Designing a minibinder against a clan AA aspartic protease

The most distinctive residue at this site was an aspartate, the one in the Asp-Thr-Gly motif that aspartic proteases use for catalysis. It belonged to our target, a clan AA aspartic protease from a Lentimicrobiaceae bacterium, possibly one domain of the full protein. Every structure and binding outcome here came from computation rather than experiment.

The target sequence was: MHRYIEIPINIISIEGDGFHLIAEGLINGKSARFVVDTGASRTVFDKERILDYIDNPEFSEKDGISAGIGGTDISSFIFKLEELSFGELSIKDYQAVAMDLSNVNNSYAMLNIPPVDGVIGGDLLYKHKAVISYKLKKMRLTPKQ

The starting binder, 69 residues long, was: MIEKYSPEFQKWIRKTLKEAEKLGASSSEELRKLAKKKGIQNGYNFISLDVSVVVLMVKRMLKEKAKNQ

Predicted structure:
């Protein structure tokens, strides 16, 4: 029997014009920050920042990530994480995708927002039956058996 | 300021800004539509967060131009 877990989300105003949802998790047991983005089709990790969590990851090019809006694929890379976790939810031997998030993090730096290590996208949110509450500032995830 | 972004993002921002000025668009909703349109026209594979970056920068550039009038 699976129980859901709940993690806090921080709602950050982008100059009063947009709101980004920030969740914290662990990449290989080390703290990491993520944007929760229901508009992204895939969960992705920043290619440069992931090097702080993995020694010499084996990146391989694969069919590009679809971000849900068409176009020529921007370089994306497959690699393996030993563990990705959010609260008590742990995903082991996770096949992960890396891409360059420096443009996002440069914008965050301009706004004095700490950088993010990745984006939690629809693949993970759907697989784990995510419930996002703006009112309660929490995200519920269900471990998969 | 936009010089910190990749060349592809700089081009995306500039094209979106040019179209926004042409159409008199300034709201976030209008700018998101234009940014998505320009991203598709340029063949970018992008995520929703990338669009937010473009919108942020275009809004700032429009504000700067309005102040210098």
């Amino acid at each position: 029997m699976h129980r859901y877990i709940e993690i806090p989300i921080n709602i950050i105003s982008i100059e009063g014009d947009g709101f980004h949802l920030i969740a914290e998790g662990l990449i290989n047991g080390k703290s990491a920050r993520f944007v929760v983005d229901t508009g992204a089709s895939r969960t992705v990790f920043d290619k440069e920042r992931i090097l702080d969590y993995i020694d010499n990851p084996e990146f391989s090019e694969k069919d590009g990530i679809s971000a849900g809006i068409g176009g020529t694929d921007i370089s994306s890379f497959i690699f393996k994480l030993e563990e990705l976790s959010f609260g008590e939810l742990s995903i082991k031997d996770y096949q992960a995708v890396a891409m360059d998030l420096s443009n996002v993090n440069n914008s965050y730096a301009m706004l004095n927002i700490p950088p993010v290590d990745g984006v939690i996208g629809g693949d993970l949110l759907y697989k784990h039956k995510a419930v996002i509450s703006y009112k309660l500032k929490k995200m519920r995830l269900t471990p998969k058996q | 300021m936009i010089e910190k972004y990749s060349p592809e993002f700089q081009k995306w921002i500039r094209k979106t800004l040019k179209e926004a000025e042409k159409l008199g668009a300034s709201s976030s909703e209008e700018l998101r539509k234009l940014a998505k349109k320009k991203g598709i026209q340029n063949g970018y594979n992008f995520i929703s967060l990338d669009v937010s970056v473009v919108v942020l920068m275009v809004k700032r550039m429009l504000k700067e131009k309005a102040k210098n009038q």

That binder had no reliably predicted position on the target. A script chose substitutions, and each candidate was compared with the parent sequence, meaning the best design up to that point.

We began with K4R/K36F/K59A, replacing binder lysines in the opening loop, the second helix and the third helix, none with a known partner. With the parent sequence as the baseline, predicted affinity stayed about level. The candidate still had no settled position, so there were no contacts to interpret, and we kept the parent.

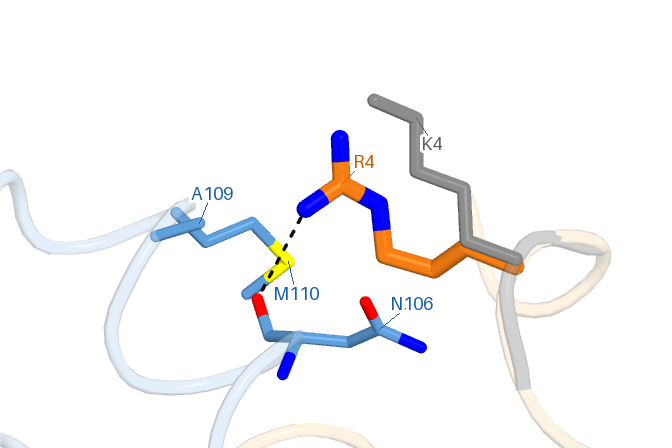
K4R with the old side chain in gray, the new one in orange, and target Asn106, Ala109 and Met110 in blue. Each close-up shows one of several predicted models, with close polar atoms joined by dashes; some don't hold up in repeat predictions, and the text doesn't count them.

Next came Y5L, in the binder's opening loop, where the tyrosine had no contacts we could trust. After Y5L, the binder showed a predicted gain in affinity. It now docked, with Leu5 against Asn103 and Met110 on a target helix. A smaller, purely nonpolar side chain may have fitted that surface more easily than a phenol ring. This became the parent sequence.

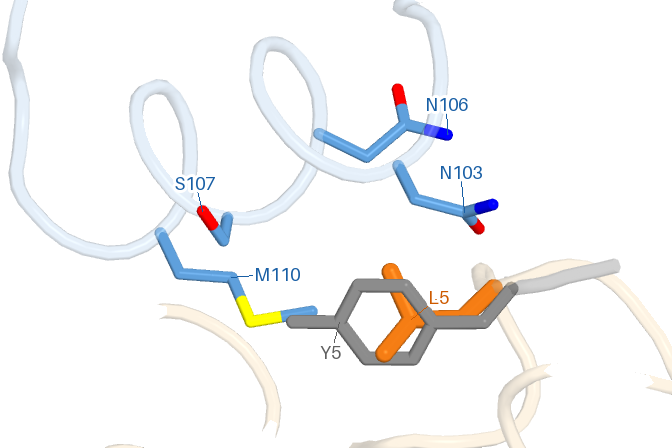
Y5L with target Asn103, Asn106, Ser107 and Met110.

S6L changed the neighboring loop residue. Binder Ser6 hydrogen-bonded to target Asn103 through both its backbone and its side chain. When S6L was applied, predicted binding weakened sharply, and the model could no longer place the binder. Leucine has no hydroxyl and takes more room, so it probably disrupted a close polar pairing. We kept the serine.

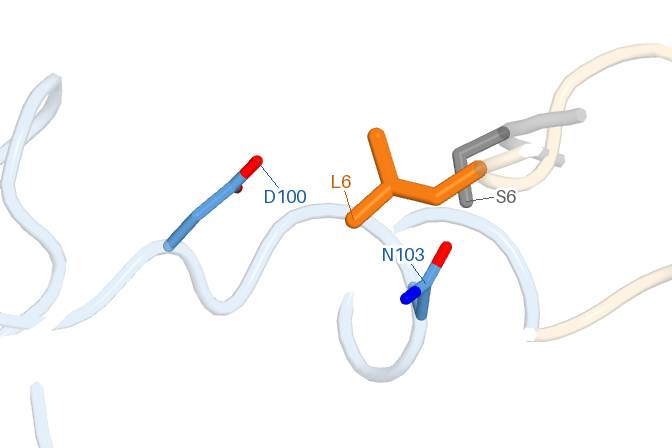
S6L with target Asp100 and Asn103.

N45Q lengthened a residue in the loop before the binder's third helix, where Asn45 lay against target Asp73 and hydrogen-bonded to Ser75. The computed call was no real difference. Gln45 rested along target Gly71, Thr72 and Asp73 without the Ser75 bond, and the backbone bond from binder Phe46 to target Ile69 also went. The new packing may have offset those losses. The parent stayed.

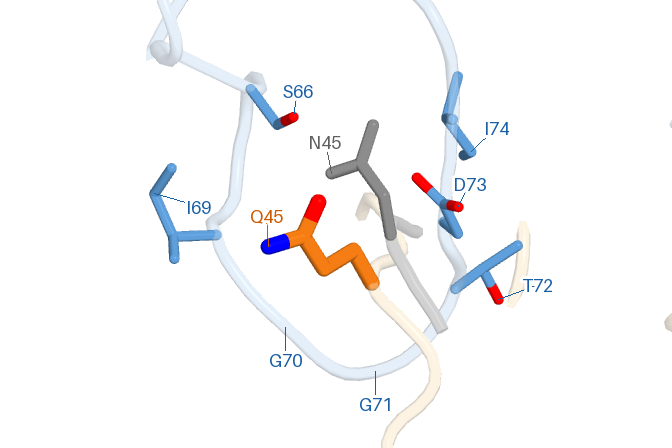
N45Q with the target stretch from Ile69 to Ile74, and Ser66.

N45Y/L56H/R60W changed that same asparagine and two residues of the third helix. Binder Leu56 had leaned on target Ile14 and Glu15, while Arg60 only grazed Glu15, Met110 and Leu111. Relative to the parent sequence, this candidate lowered predicted affinity greatly. With aromatic rings at all three positions, it had no dependable placement. Crowding was plausible, but no single substitution could be blamed, and we dropped the set.

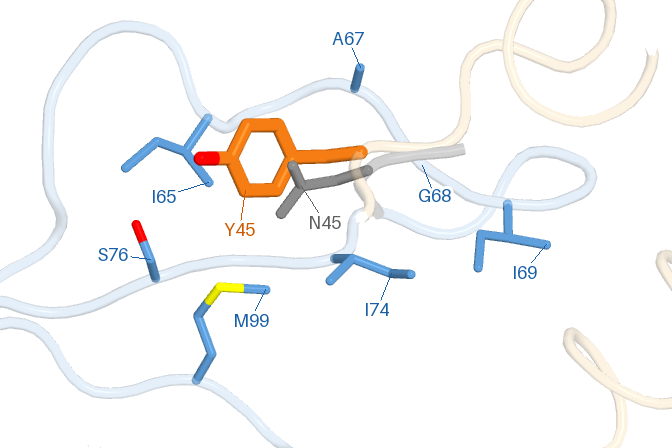
N45Y with target residues including Ala67, Gly68, Ile69 and Ile74.

I47T altered the binder loop residue that sat against target Met99. After I47T, the model showed a loss in affinity, and the docking became uncertain. Threonine keeps isoleucine's branch near the backbone, but it is shorter and polar, and probably made a poorer partner for methionine. Ile47 stayed.

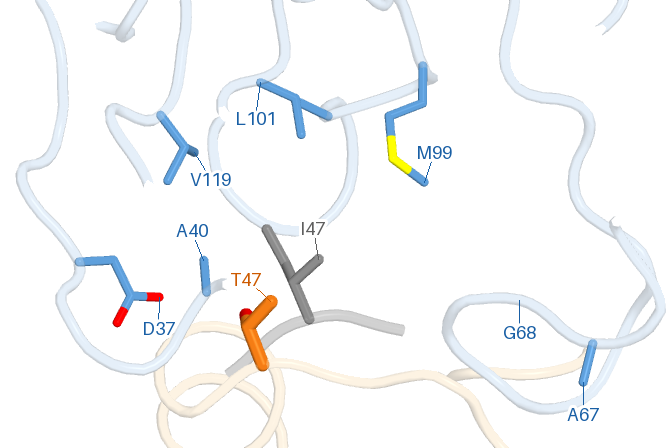
I47T with target residues including Ala40, Met99, Leu101 and Val119.

F9M took us to the binder's first helix, where Phe9 rested on target Asn103. With F9M applied, binding was predicted to strengthen. Met9 kept that partner. Elsewhere, binder Leu49 reached target Val119, while binder Met57 left target Ser107. A flexible chain in place of a rigid ring may have let the binder settle more comfortably. We carried F9M forward.

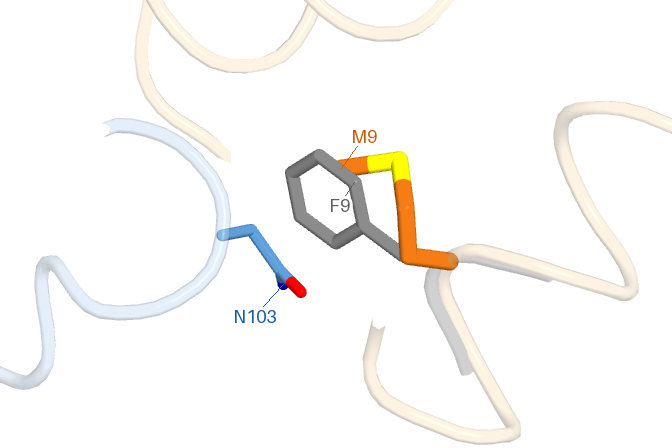
F9M with target Asn103.

S28I lay in the second helix, where binder Ser28 hydrogen-bonded to target Asp17. The predicted verdict was far worse, and the binder lost its defined position. Isoleucine cannot donate a side-chain hydrogen bond, and putting its hydrocarbon beside a carboxylate was probably costly. We retained Ser28.

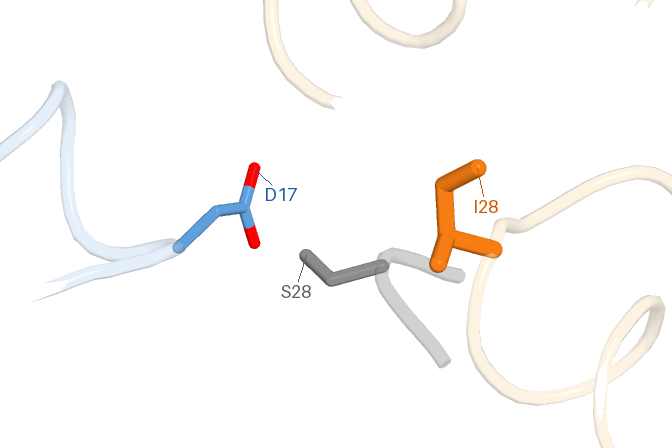
S28I with target Asp17.

K18E reversed a charge on the binder's first helix, at a lysine with no lasting target contact. Against the parent sequence, it left predicted affinity near baseline. Glu18 found no partner either, though binder Leu56 slipped off target Ile14. The charge was presumably too far from the interface to matter, and we did not adopt it.

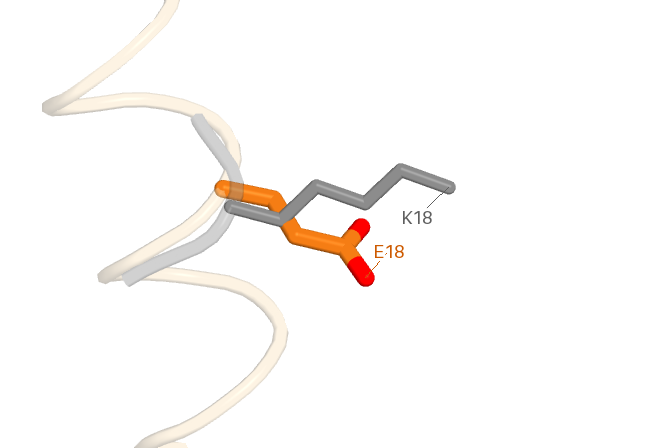
K18E, with no target residue close enough to be drawn.

L49Y came early in the third helix, where binder Leu49 nestled among target Val35, Val104 and Val119. After L49Y, the binder showed a large predicted loss in affinity and could not be placed reliably. Those valines formed a nonpolar pocket that was probably too tight for a tyrosine ring and unwelcoming to its hydroxyl. Leucine stayed.

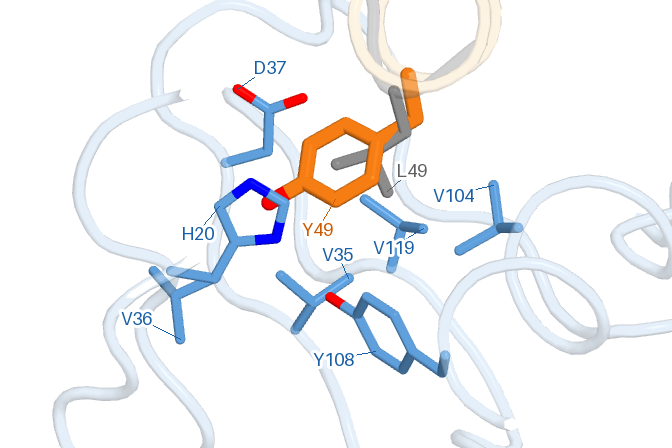
L49Y with target residues including Val35, Val104 and Val119.

M57G removed a side chain farther along that helix, where binder Met57 touched target Met110. When M57G was applied, predicted binding persisted about unchanged. Gly57 made no steady contact. Binder Phe46 lost its backbone bond and packing with target Ile69, and binder Leu56 left target Ile14. Meanwhile, binder Trp12 and Tyr44 met target Ile69, and binder Glu8 met target Gly70. The methionine seemed dispensable, perhaps because these shifts compensated, but the parent remained.

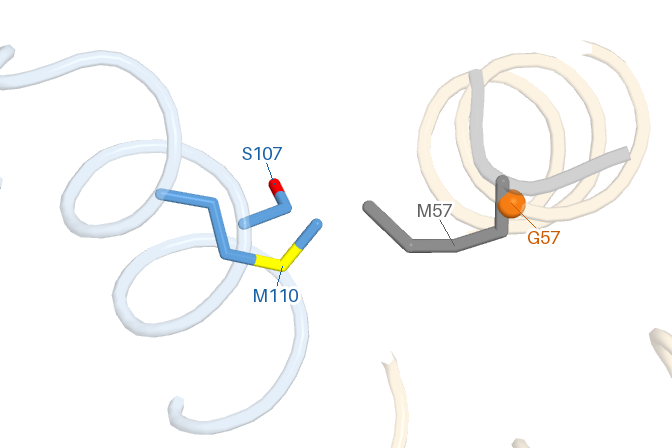
M57G with target Ser107 and Met110.

E8D/G39A/N42D changed one residue in the binder's first helix and two in its second, none in steady contact with the target. The computed call was better. The new residues made no steady contacts either, so the interface did not explain it. Alanine generally stabilizes a helix more than glycine does, but no substitution was tested alone. All three entered the parent sequence.

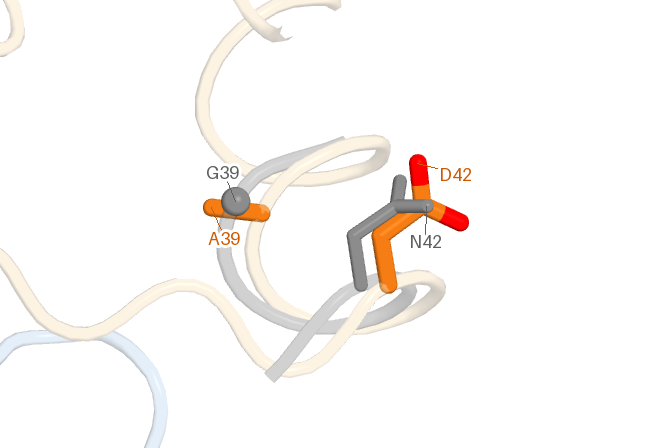
G39A and N42D, with no target residue close enough to be drawn.

D50Q replaced an acid in the binder's third helix that only brushed target Asn103 and Val104. With the parent sequence as the baseline, it lowered predicted affinity steeply. Gln50 lightly touched target Ile74, Asp100 and Val104, and the backbone bond between binder Phe46 and target Ile69 disappeared. Earlier candidates had lost that bond at little cost, so it was an incomplete explanation. The short, charged aspartate may have helped shape the start of its helix, and we kept it.

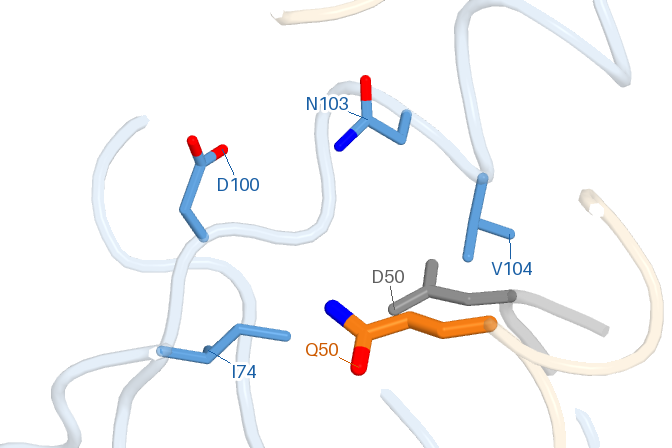
D50Q with target Ile74, Asp100, Asn103 and Val104.

L34I exchanged isomers in the binder's second helix, at a position with no regular target partner. After L34I, the binder showed a predicted gain in affinity. Ile34 also stayed clear of the target, but binder Asn45 gained a hydrogen bond to the backbone of target Ser75. Binder Leu5 let go of target Met110, and binder Leu49 of target Val119. Altered packing within the binder may have adjusted its fit. This became the parent sequence.

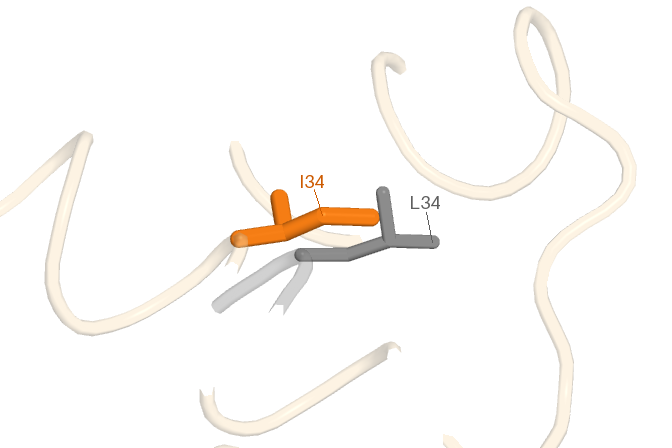
L34I, with no target residue close enough to be drawn.

L5Y restored the original tyrosine in the opening loop, where binder Leu5 now touched only target Asn103. When L5Y was applied, predicted binding weakened greatly. Tyr5 lay against target Asn103 and Asn106 and hydrogen-bonded to Ser107, and the binder's third helix gained packing on target Met110 and Val119. However, binder Trp12 and Lys36 left target Ile69, and binder Asn45 lost its Ser75 bond. The ring may have won local contacts at the expense of the overall fit. We kept leucine, now favored in both comparisons.

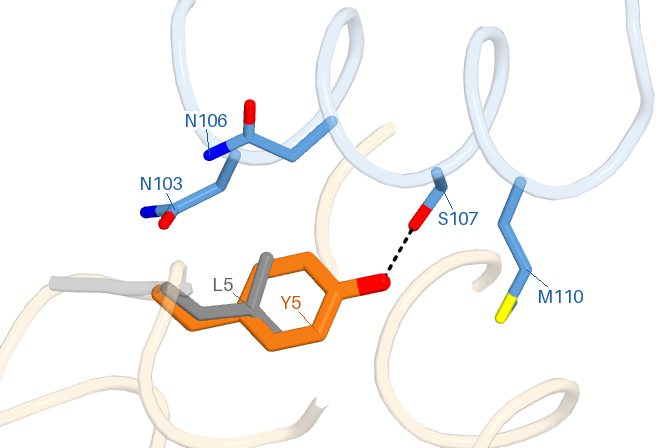
L5Y with target Asn103, Asn106, Ser107 and Met110.

I47L returned to the binder loop residue resting on target Met99. The predicted verdict was worse. Leu47 still reached Met99, and binder Leu5 and Leu49 regained target Met110 and Val119. But binder Trp12 and Val51 came away from target Ile69, and the bond from binder Asn45 to target Ser75 broke. Taken with threonine, this suggested that the position needed isoleucine's shape as well as its nonpolar bulk. Ile47 remained.

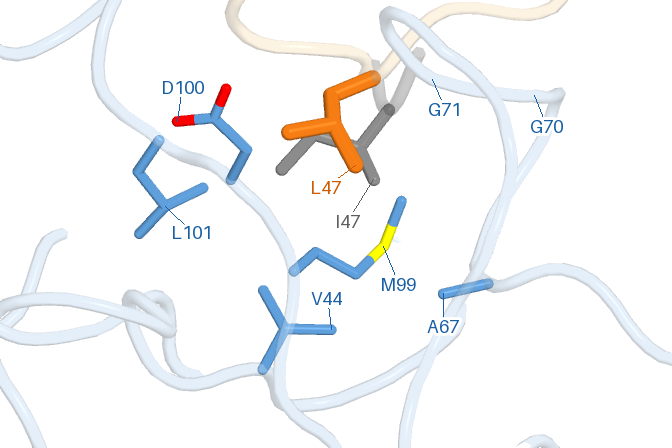
I47L with target residues including Val44, Ala67, Met99 and Leu101.

F46L changed the adjacent loop residue, whose backbone hydrogen-bonded to the backbone of target Ile69. Relative to the parent sequence, it lowered predicted affinity by a wide margin. The binder shifted, leaving Leu46 just skimming target Gly68 and Ile74. The Ile69 and Ser75 bonds were gone, although binder Leu49 reached target Val119. Leucine offers the same backbone groups, so the ring had probably helped hold the loop in position. We kept Phe46.

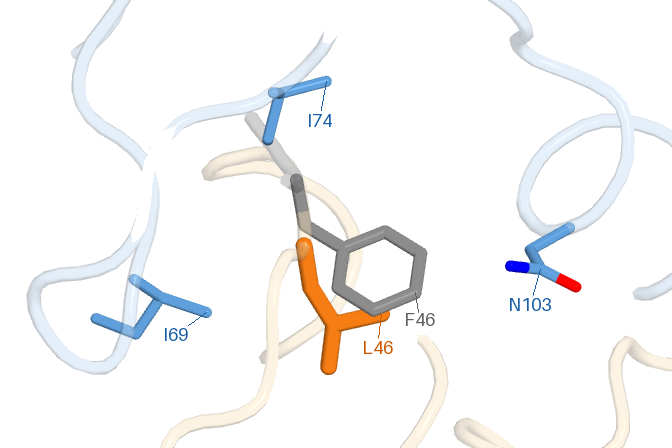
F46L with target Ile69, Ile74 and Asn103.

L56S shortened the third-helix binder residue that lay against target Glu15 and Leu111. After L56S, the model showed a large loss in affinity. Ser56 hydrogen-bonded to the backbone of target Glu15, binder Ser52 bonded to target Asp17, and binder Leu5 and Leu49 regained target Met110 and Val119. Yet the Leu111 contact vanished, as did the Ser75 bond and the packing of binder Trp12 and Val51 on target Ile69. The new polar bonds apparently could not replace leucine's nonpolar surface, and the parent stood.

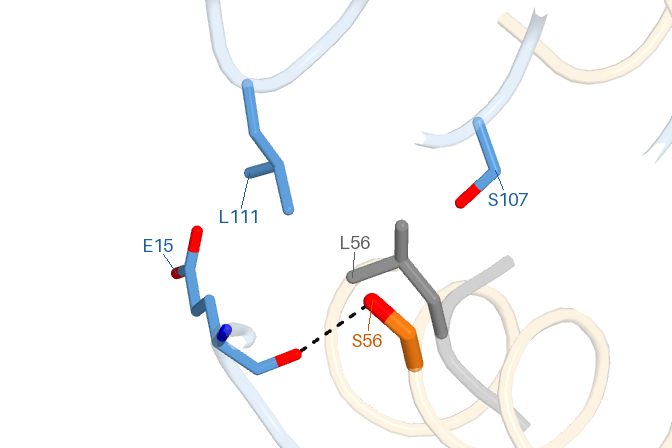
L56S with target Glu15, Ser107 and Leu111.

The best design overall was therefore the candidate that added L34I, carrying Y5L/E8D/F9M/L34I/G39A/N42D. Its predicted binding was far better than that of the start, and its interface was modelled with confidence.

Its sequence was: MIEKLSPDMQKWIRKTLKEAEKLGASSSEELRKIAKKKAIQDGYNFISLDVSVVVLMVKRMLKEKAKNQ

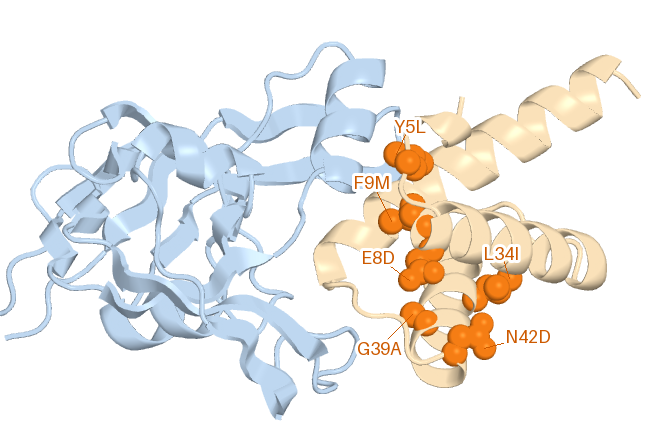
The final complex, with the target in pale blue, the binder in pale orange and the side chains that differ from the start as orange spheres.

So what did this target want? The predictions favored well-fitted nonpolar side chains at the center: binder Leu49 against target Val35 and Val104, Ile47 against target Met99, and Leu56 against target Leu111 and Glu15. They favored phenylalanine at binder position 46, with its backbone paired to target Ile69, which binder Trp12, Lys36 and Val51 also touched. Around target Asn103, they preferred binder Leu5 and Met9 to aromatic rings, alongside a hydrogen-bonding Ser6.

The predictions also favored keeping the small polar binder residues Ser28 and Asp50, although neither made a steady contact in the final model. In that model, binder Ser48 hydrogen-bonded to the motif's aspartate, target Asp37, and binder Ser52 to target His20, while binder Arg32 and Arg60 formed salt bridges with target Asp17 and Glu15. None of those pairings was tested alone.

What the predictions argued against was tyrosine at binder positions 5 and 49, hydrocarbon side chains in place of Ser6 or Ser28, small polar residues at 47 or 56, and even modest swaps at 46, 47 and 50. Binder positions 18 and 57 tolerated the substitutions tried, as did 45 with glutamine. Some predicted gains came from residues that never steadily touched the target, and extra contacts alone were no guarantee of a better design.